# Reading a minibinder's interface, swap by swap

A tyrosine sits on a loop at our site, beside strands bearing a tryptophan and other aromatic residues. It belongs to our target, a nuclear transport factor 2 family protein from Streptomyces.

The target sequence, possibly one domain of the protein: MHTSPDESTREEVVSAYRAQLRAMTDGDTDALDALLDDGFTLTHITGYEQPKAEWLSQMRAGRFVYHGVAEKTVTVDVEGDTAHLVGRIVTDATVYGTHADWRLQLALTYTREGDTWTAVRSVATTW

The starting minibinder, 86 residues long: EITIKLTKKEIKDLAKKGVKSENNVSVKKHEDAYTLVYDDPDSDNKFVFVFDFDKKKYFAGFASSGGKASVTYDKKKDIVTIKIKR

Every structure and binding effect here was computed, and none was measured.

At the start, binder residues H30, A33 and V50 surrounded that tyrosine, Y96. The binder's V48 lay against target T98 and W102, while its E31 and D32 formed salt bridges with target R63. Each step altered the best design so far, and every swap names a binder position.

## 1. V50N

We began with V50N, which left predicted affinity about the same. On strand 4, asparagine met target Y96 as valine had, although binder H30 slipped off that ring and binder Y58 left target Y48. A small, neutral polar group seemed tolerable. We kept valine.

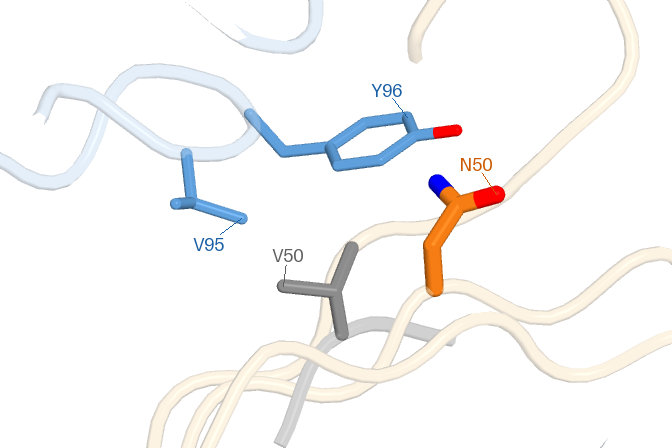
V50N beside target V95 and Y96, with the old side chain gray, the new one orange and target residues blue. Dashes in these pictures mark polar contacts in a single prediction; the text follows the consensus of the predictions, so the two can differ.

## 2. D32M

D32M was expected to bind about as well as the start. This loop position gave up its salt bridge to target R63, and methionine found no lasting partner. The bridge appeared dispensable, perhaps because binder E31 also paired with that arginine. Aspartate stayed.

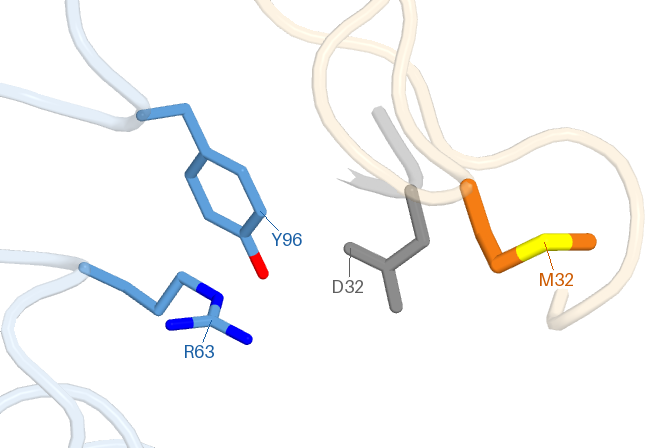
D32M with target R63 and Y96.

## 3. A63I

With A63I, predicted binding held level. Alanine on strand 5 had grazed target D101 and R103, whereas isoleucine rested against target A100. The added nonpolar contact brought no evident benefit, and the swap was dropped.

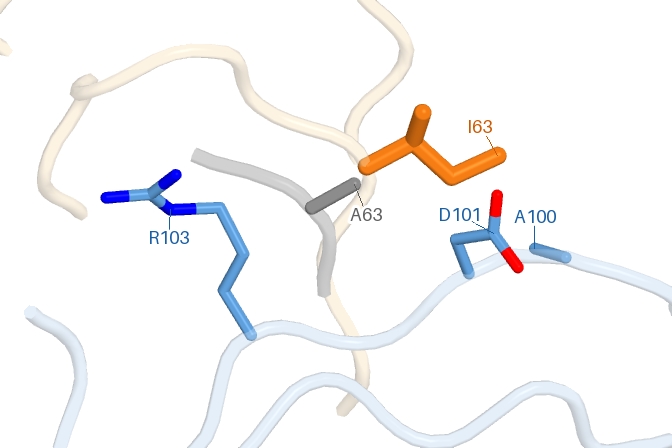
A63I near target A100, D101 and R103.

## 4. F59M

F59M made little difference to expected affinity. Phenylalanine on strand 5 only brushed target H44 and T46; flexible methionine did likewise, also skimming target Y48. Neither engaged firmly, and the starting design stood.

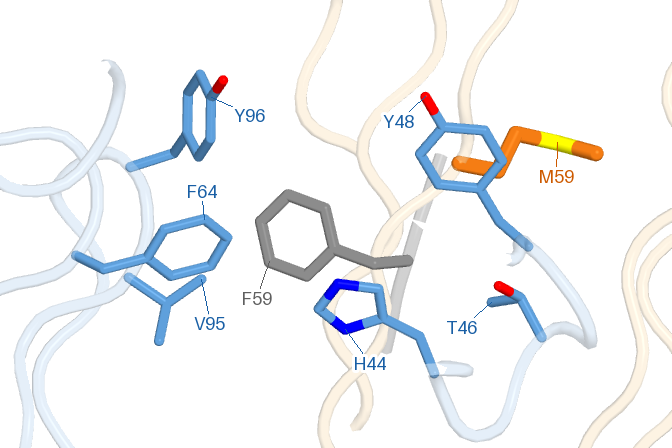
F59M among target residues including H44, T46 and Y48.

## 5. V48L

The V48L variant was predicted to bind more tightly. Leucine on strand 4 preserved valine's contacts with target T98 and W102 and reached V95 as well, while binder K46 settled against target W102. The extra carbon plausibly filled this largely nonpolar patch more completely. This became the best design so far.

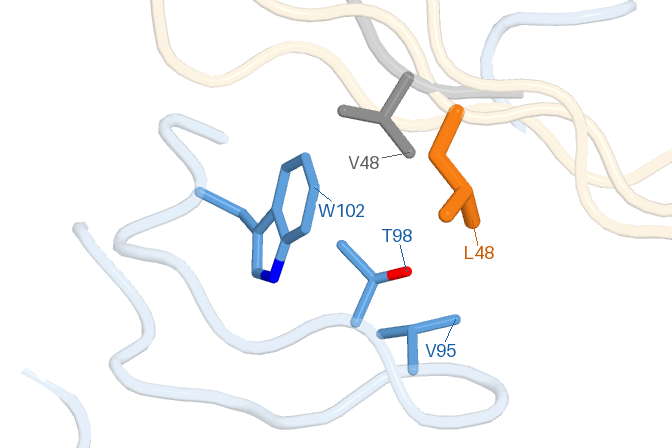
V48L with target V95, T98 and W102.

## 6. F62D

The F62D variant was predicted to bind far more weakly. Phenylalanine on strand 5 had nestled among target F64, V95 and W102. With aspartate, no reliable arrangement of the complex emerged. Replacing a large ring with a small charge probably removed packing and put a water-loving group in an oily place. Phenylalanine stayed.

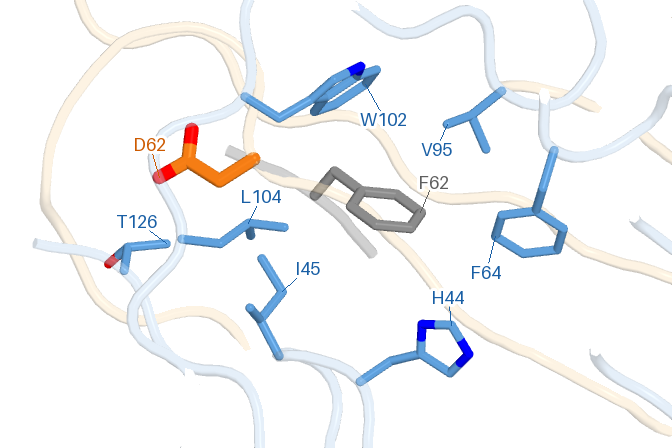
F62D among target residues including F64, V95, W102 and L104.

## 7. D32A

D32A was expected neither to enhance nor to reduce affinity. By now the loop aspartate scarcely reached target R63, and alanine made no persistent contact, though binder G66 regained a backbone hydrogen bond with target W127. As with methionine, losing the acid seemed harmless. The swap was not kept.

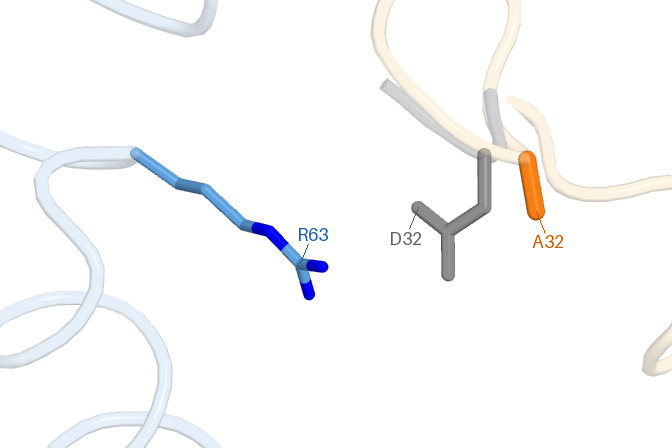
D32A beside target R63.

## 8. H30Y

H30Y was expected to enhance affinity. Histidine on strand 2 had leaned on target Y96; tyrosine held that contact and extended to G97. Its larger ring may have covered more of the target loop, where glycine leaves the backbone accessible. We carried it forward with V48L.

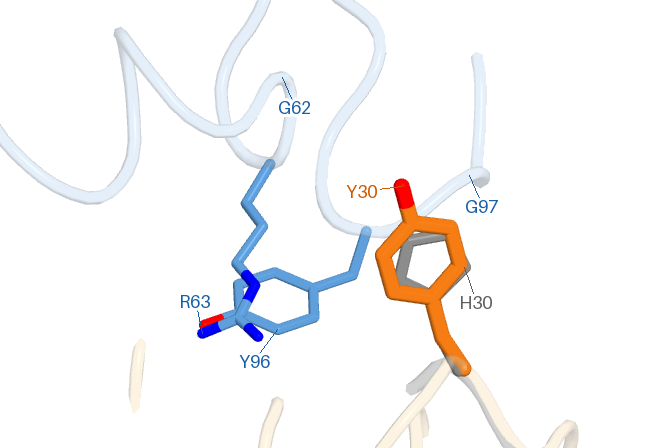
H30Y with target G62, R63, Y96 and G97.

## 9. G66D

Predicted affinity hardly moved with G66D. The loop glycine had been in only marginal contact with target R103, T126 and W127. Aspartate brought a backbone hydrogen bond to target T126 and lay against W127. The closer fit did not translate into an advantage, so glycine remained.

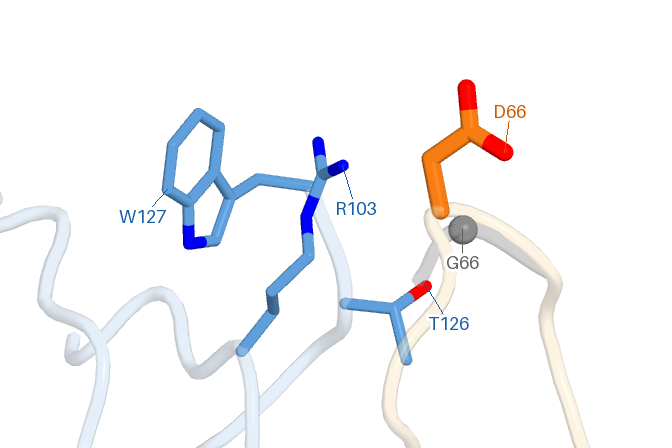
G66D near target R103, T126 and W127.

## 10. A60T

A60T was expected to be an equally strong binder. Threonine on strand 5 kept alanine's contact with target H44, hydrogen-bonded to it and reached target F64. However, binder Y58 lost its packing against target E54 and Q58, and binder F62 left target H44. Gains and losses may have cancelled; we retained alanine.

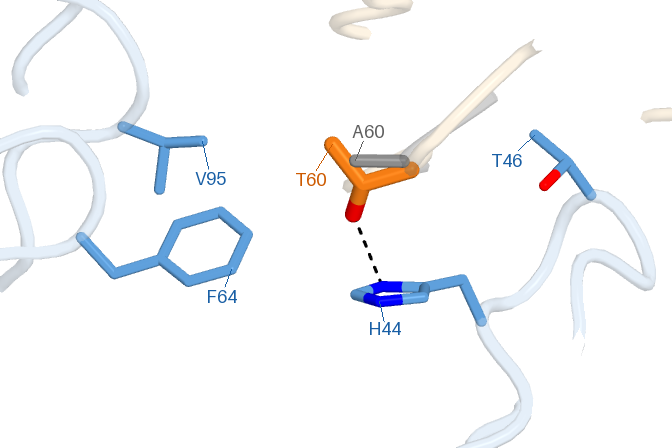
A60T with target H44, T46, F64 and V95.

## 11. Y58S

Y58S was expected to reduce affinity. Tyrosine on strand 5 had spanned target Y48, E54, Q58 and Y96, with a hydrogen bond to Q58. Serine merely skimmed target Y48, probably being too short to deliver its hydroxyl or replace the ring. Neighboring binder residues picked up contacts without making up the difference, and tyrosine stayed.

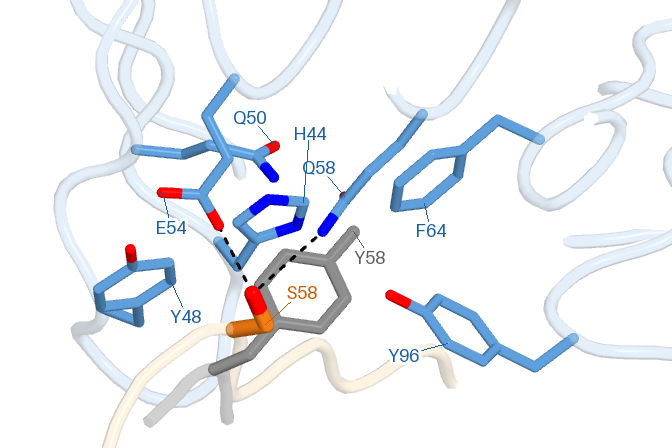
Y58S among target residues including Y48, E54, Q58 and Y96.

## 12. V50I/Y58N/K68S

Together, V50I/Y58N/K68S left predicted binding about where it was. Isoleucine still met target Y96, and serine on strand 6 lost lysine's faint touch on target T126. Asparagine lay against target Y48 and hydrogen-bonded to E54, so it may have had the reach that serine lacked at position 58. Compensation by the other swaps was also possible. None was carried forward.

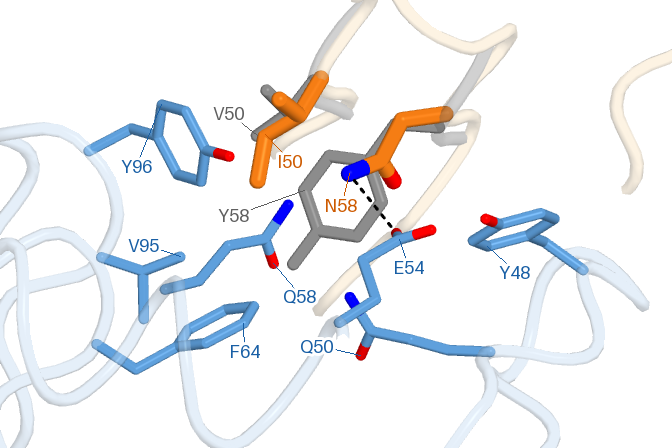
Y58N and V50I with target residues including Y48, E54 and Y96.

## 13. K46D

With K46D, the design was expected to be a weaker binder. Lysine on strand 4 had rested on target W102, which aspartate hardly reached. A long, positively charged side chain can suit tryptophan's electron-rich ring, so lost length, reversed charge or both could have been responsible. We kept lysine.

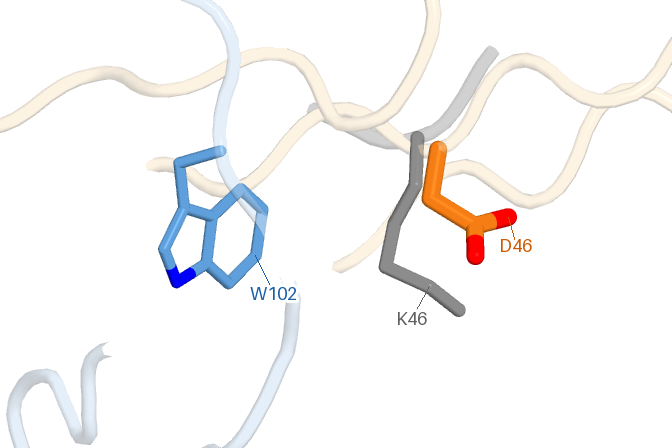
K46D beside target W102.

## 14. V37L

V37L brought no clear change in predicted affinity. Valine on strand 3 was just within reach of target T98, leucine had no steady partner, and binder K46 came off target W102. Position 37 looked peripheral, and valine remained.

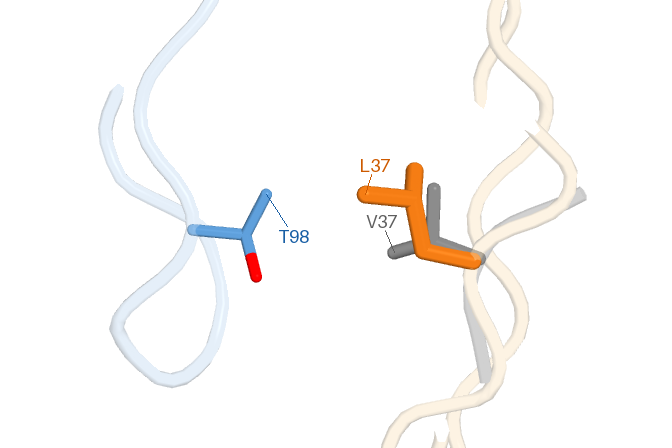
V37L near target T98.

## 15. V50R

V50R was expected to reduce affinity sharply. Arginine still touched target Y96, but binder A33 and T35 both lost that ring, and binder Y58 no longer lay against target Q58. Since asparagine had been tolerated, as had isoleucine in combination, the likely trouble was arginine's length or charge rather than polarity alone. The swap was discarded.

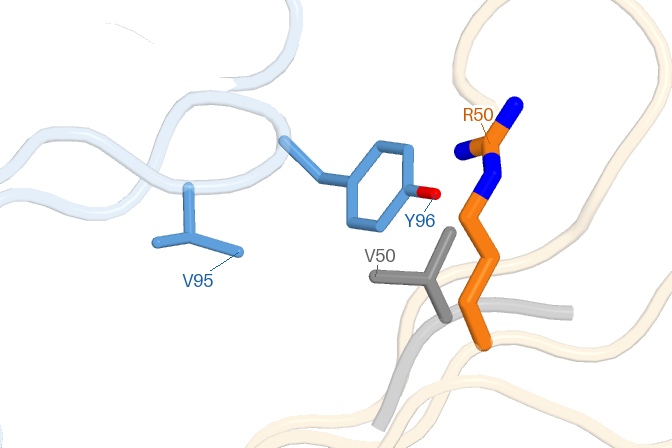
V50R with target V95 and Y96.

## 16. G61A

G61A was predicted to bind about as tightly as the best design so far. Glycine on strand 5 had hovered near target H44, I45 and T46. Alanine's methyl met target I45, but binder F49 left target T46 and binder Y58 lost packing against target E54 and Q58. It looked like an even trade, and glycine stayed.

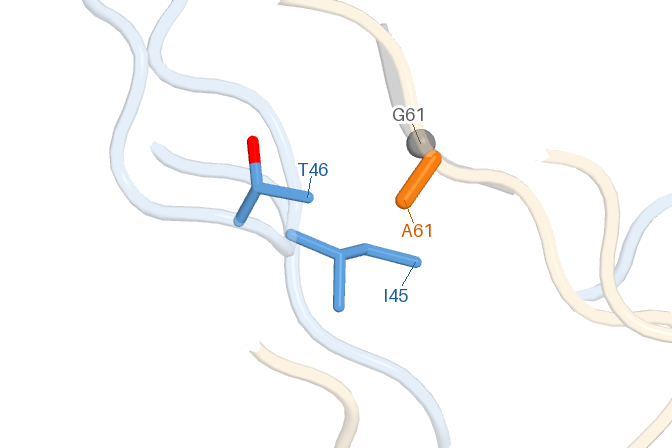
G61A beside target I45 and T46.

## 17. T35I/F59L/A69V

Together, T35I/F59L/A69V were expected to enhance affinity, and we kept them. On strand 3, isoleucine replaced threonine against target Y96, perhaps offering the ring a more hydrophobic partner. Leucine at 59 lost a backbone hydrogen bond to target T46 and made only glancing contacts, while position 69 on strand 6 remained at the fringe, near target I45.

Elsewhere, binder Y30 shifted from target G97 to R63, and binder K46 and Y58 reached target A100 and T46, respectively. Binder A33 left target Y96, and binder K57 lost a salt bridge to target E54. These mixed changes offered no simple explanation, and no single swap could take the credit.

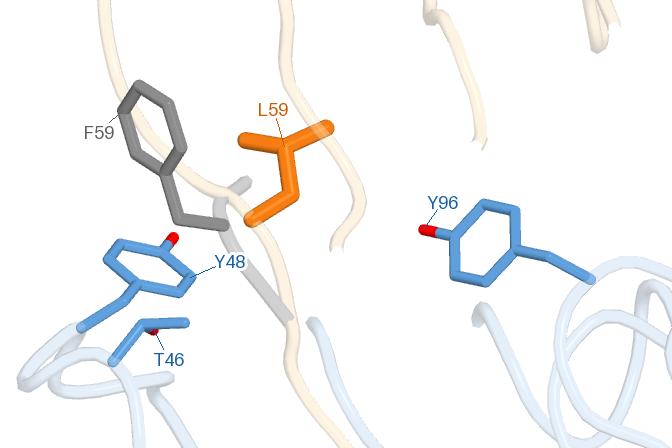
F59L with target T46, Y48 and Y96.

## What this target wants

The best design overall carried H30Y/T35I/V48L/F59L/A69V and was predicted to bind far more tightly than the start, with a confidently modelled interface.

Its sequence: EITIKLTKKEIKDLAKKGVKSENNVSVKKYEDAYILVYDDPDSDNKFLFVFDFDKKKYLAGFASSGGKVSVTYDKKKDIVTIKIKR

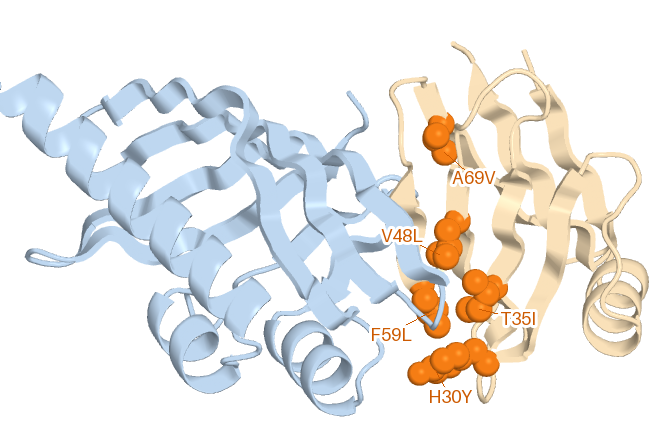
The final complex, with the target pale blue, the binder pale orange and side chains that differ from the start as orange spheres.

So what should we take away? The predictions favored nonpolar coverage of target V95 and W102, supplied by the binder's aromatic F62 and by leucine rather than valine at 48, with the long, positive K46 alongside. Around target Y96, they favored tyrosine at binder position 30, a compact, uncharged residue at 50 and possibly isoleucine at 35. At binder position 58, tyrosine outranked serine, while asparagine was tolerated in combination. Backbone hydrogen bonds from binder A63, G66 and G67 to target R103, W127 and T126, respectively, lined the interface.

Extra contacts from binder positions 60, 61, 63 and 66 brought no predicted gain. The swaps to avoid, by these predictions, were aspartate at 46, serine at 58 and, above all, arginine at 50 or aspartate at 62.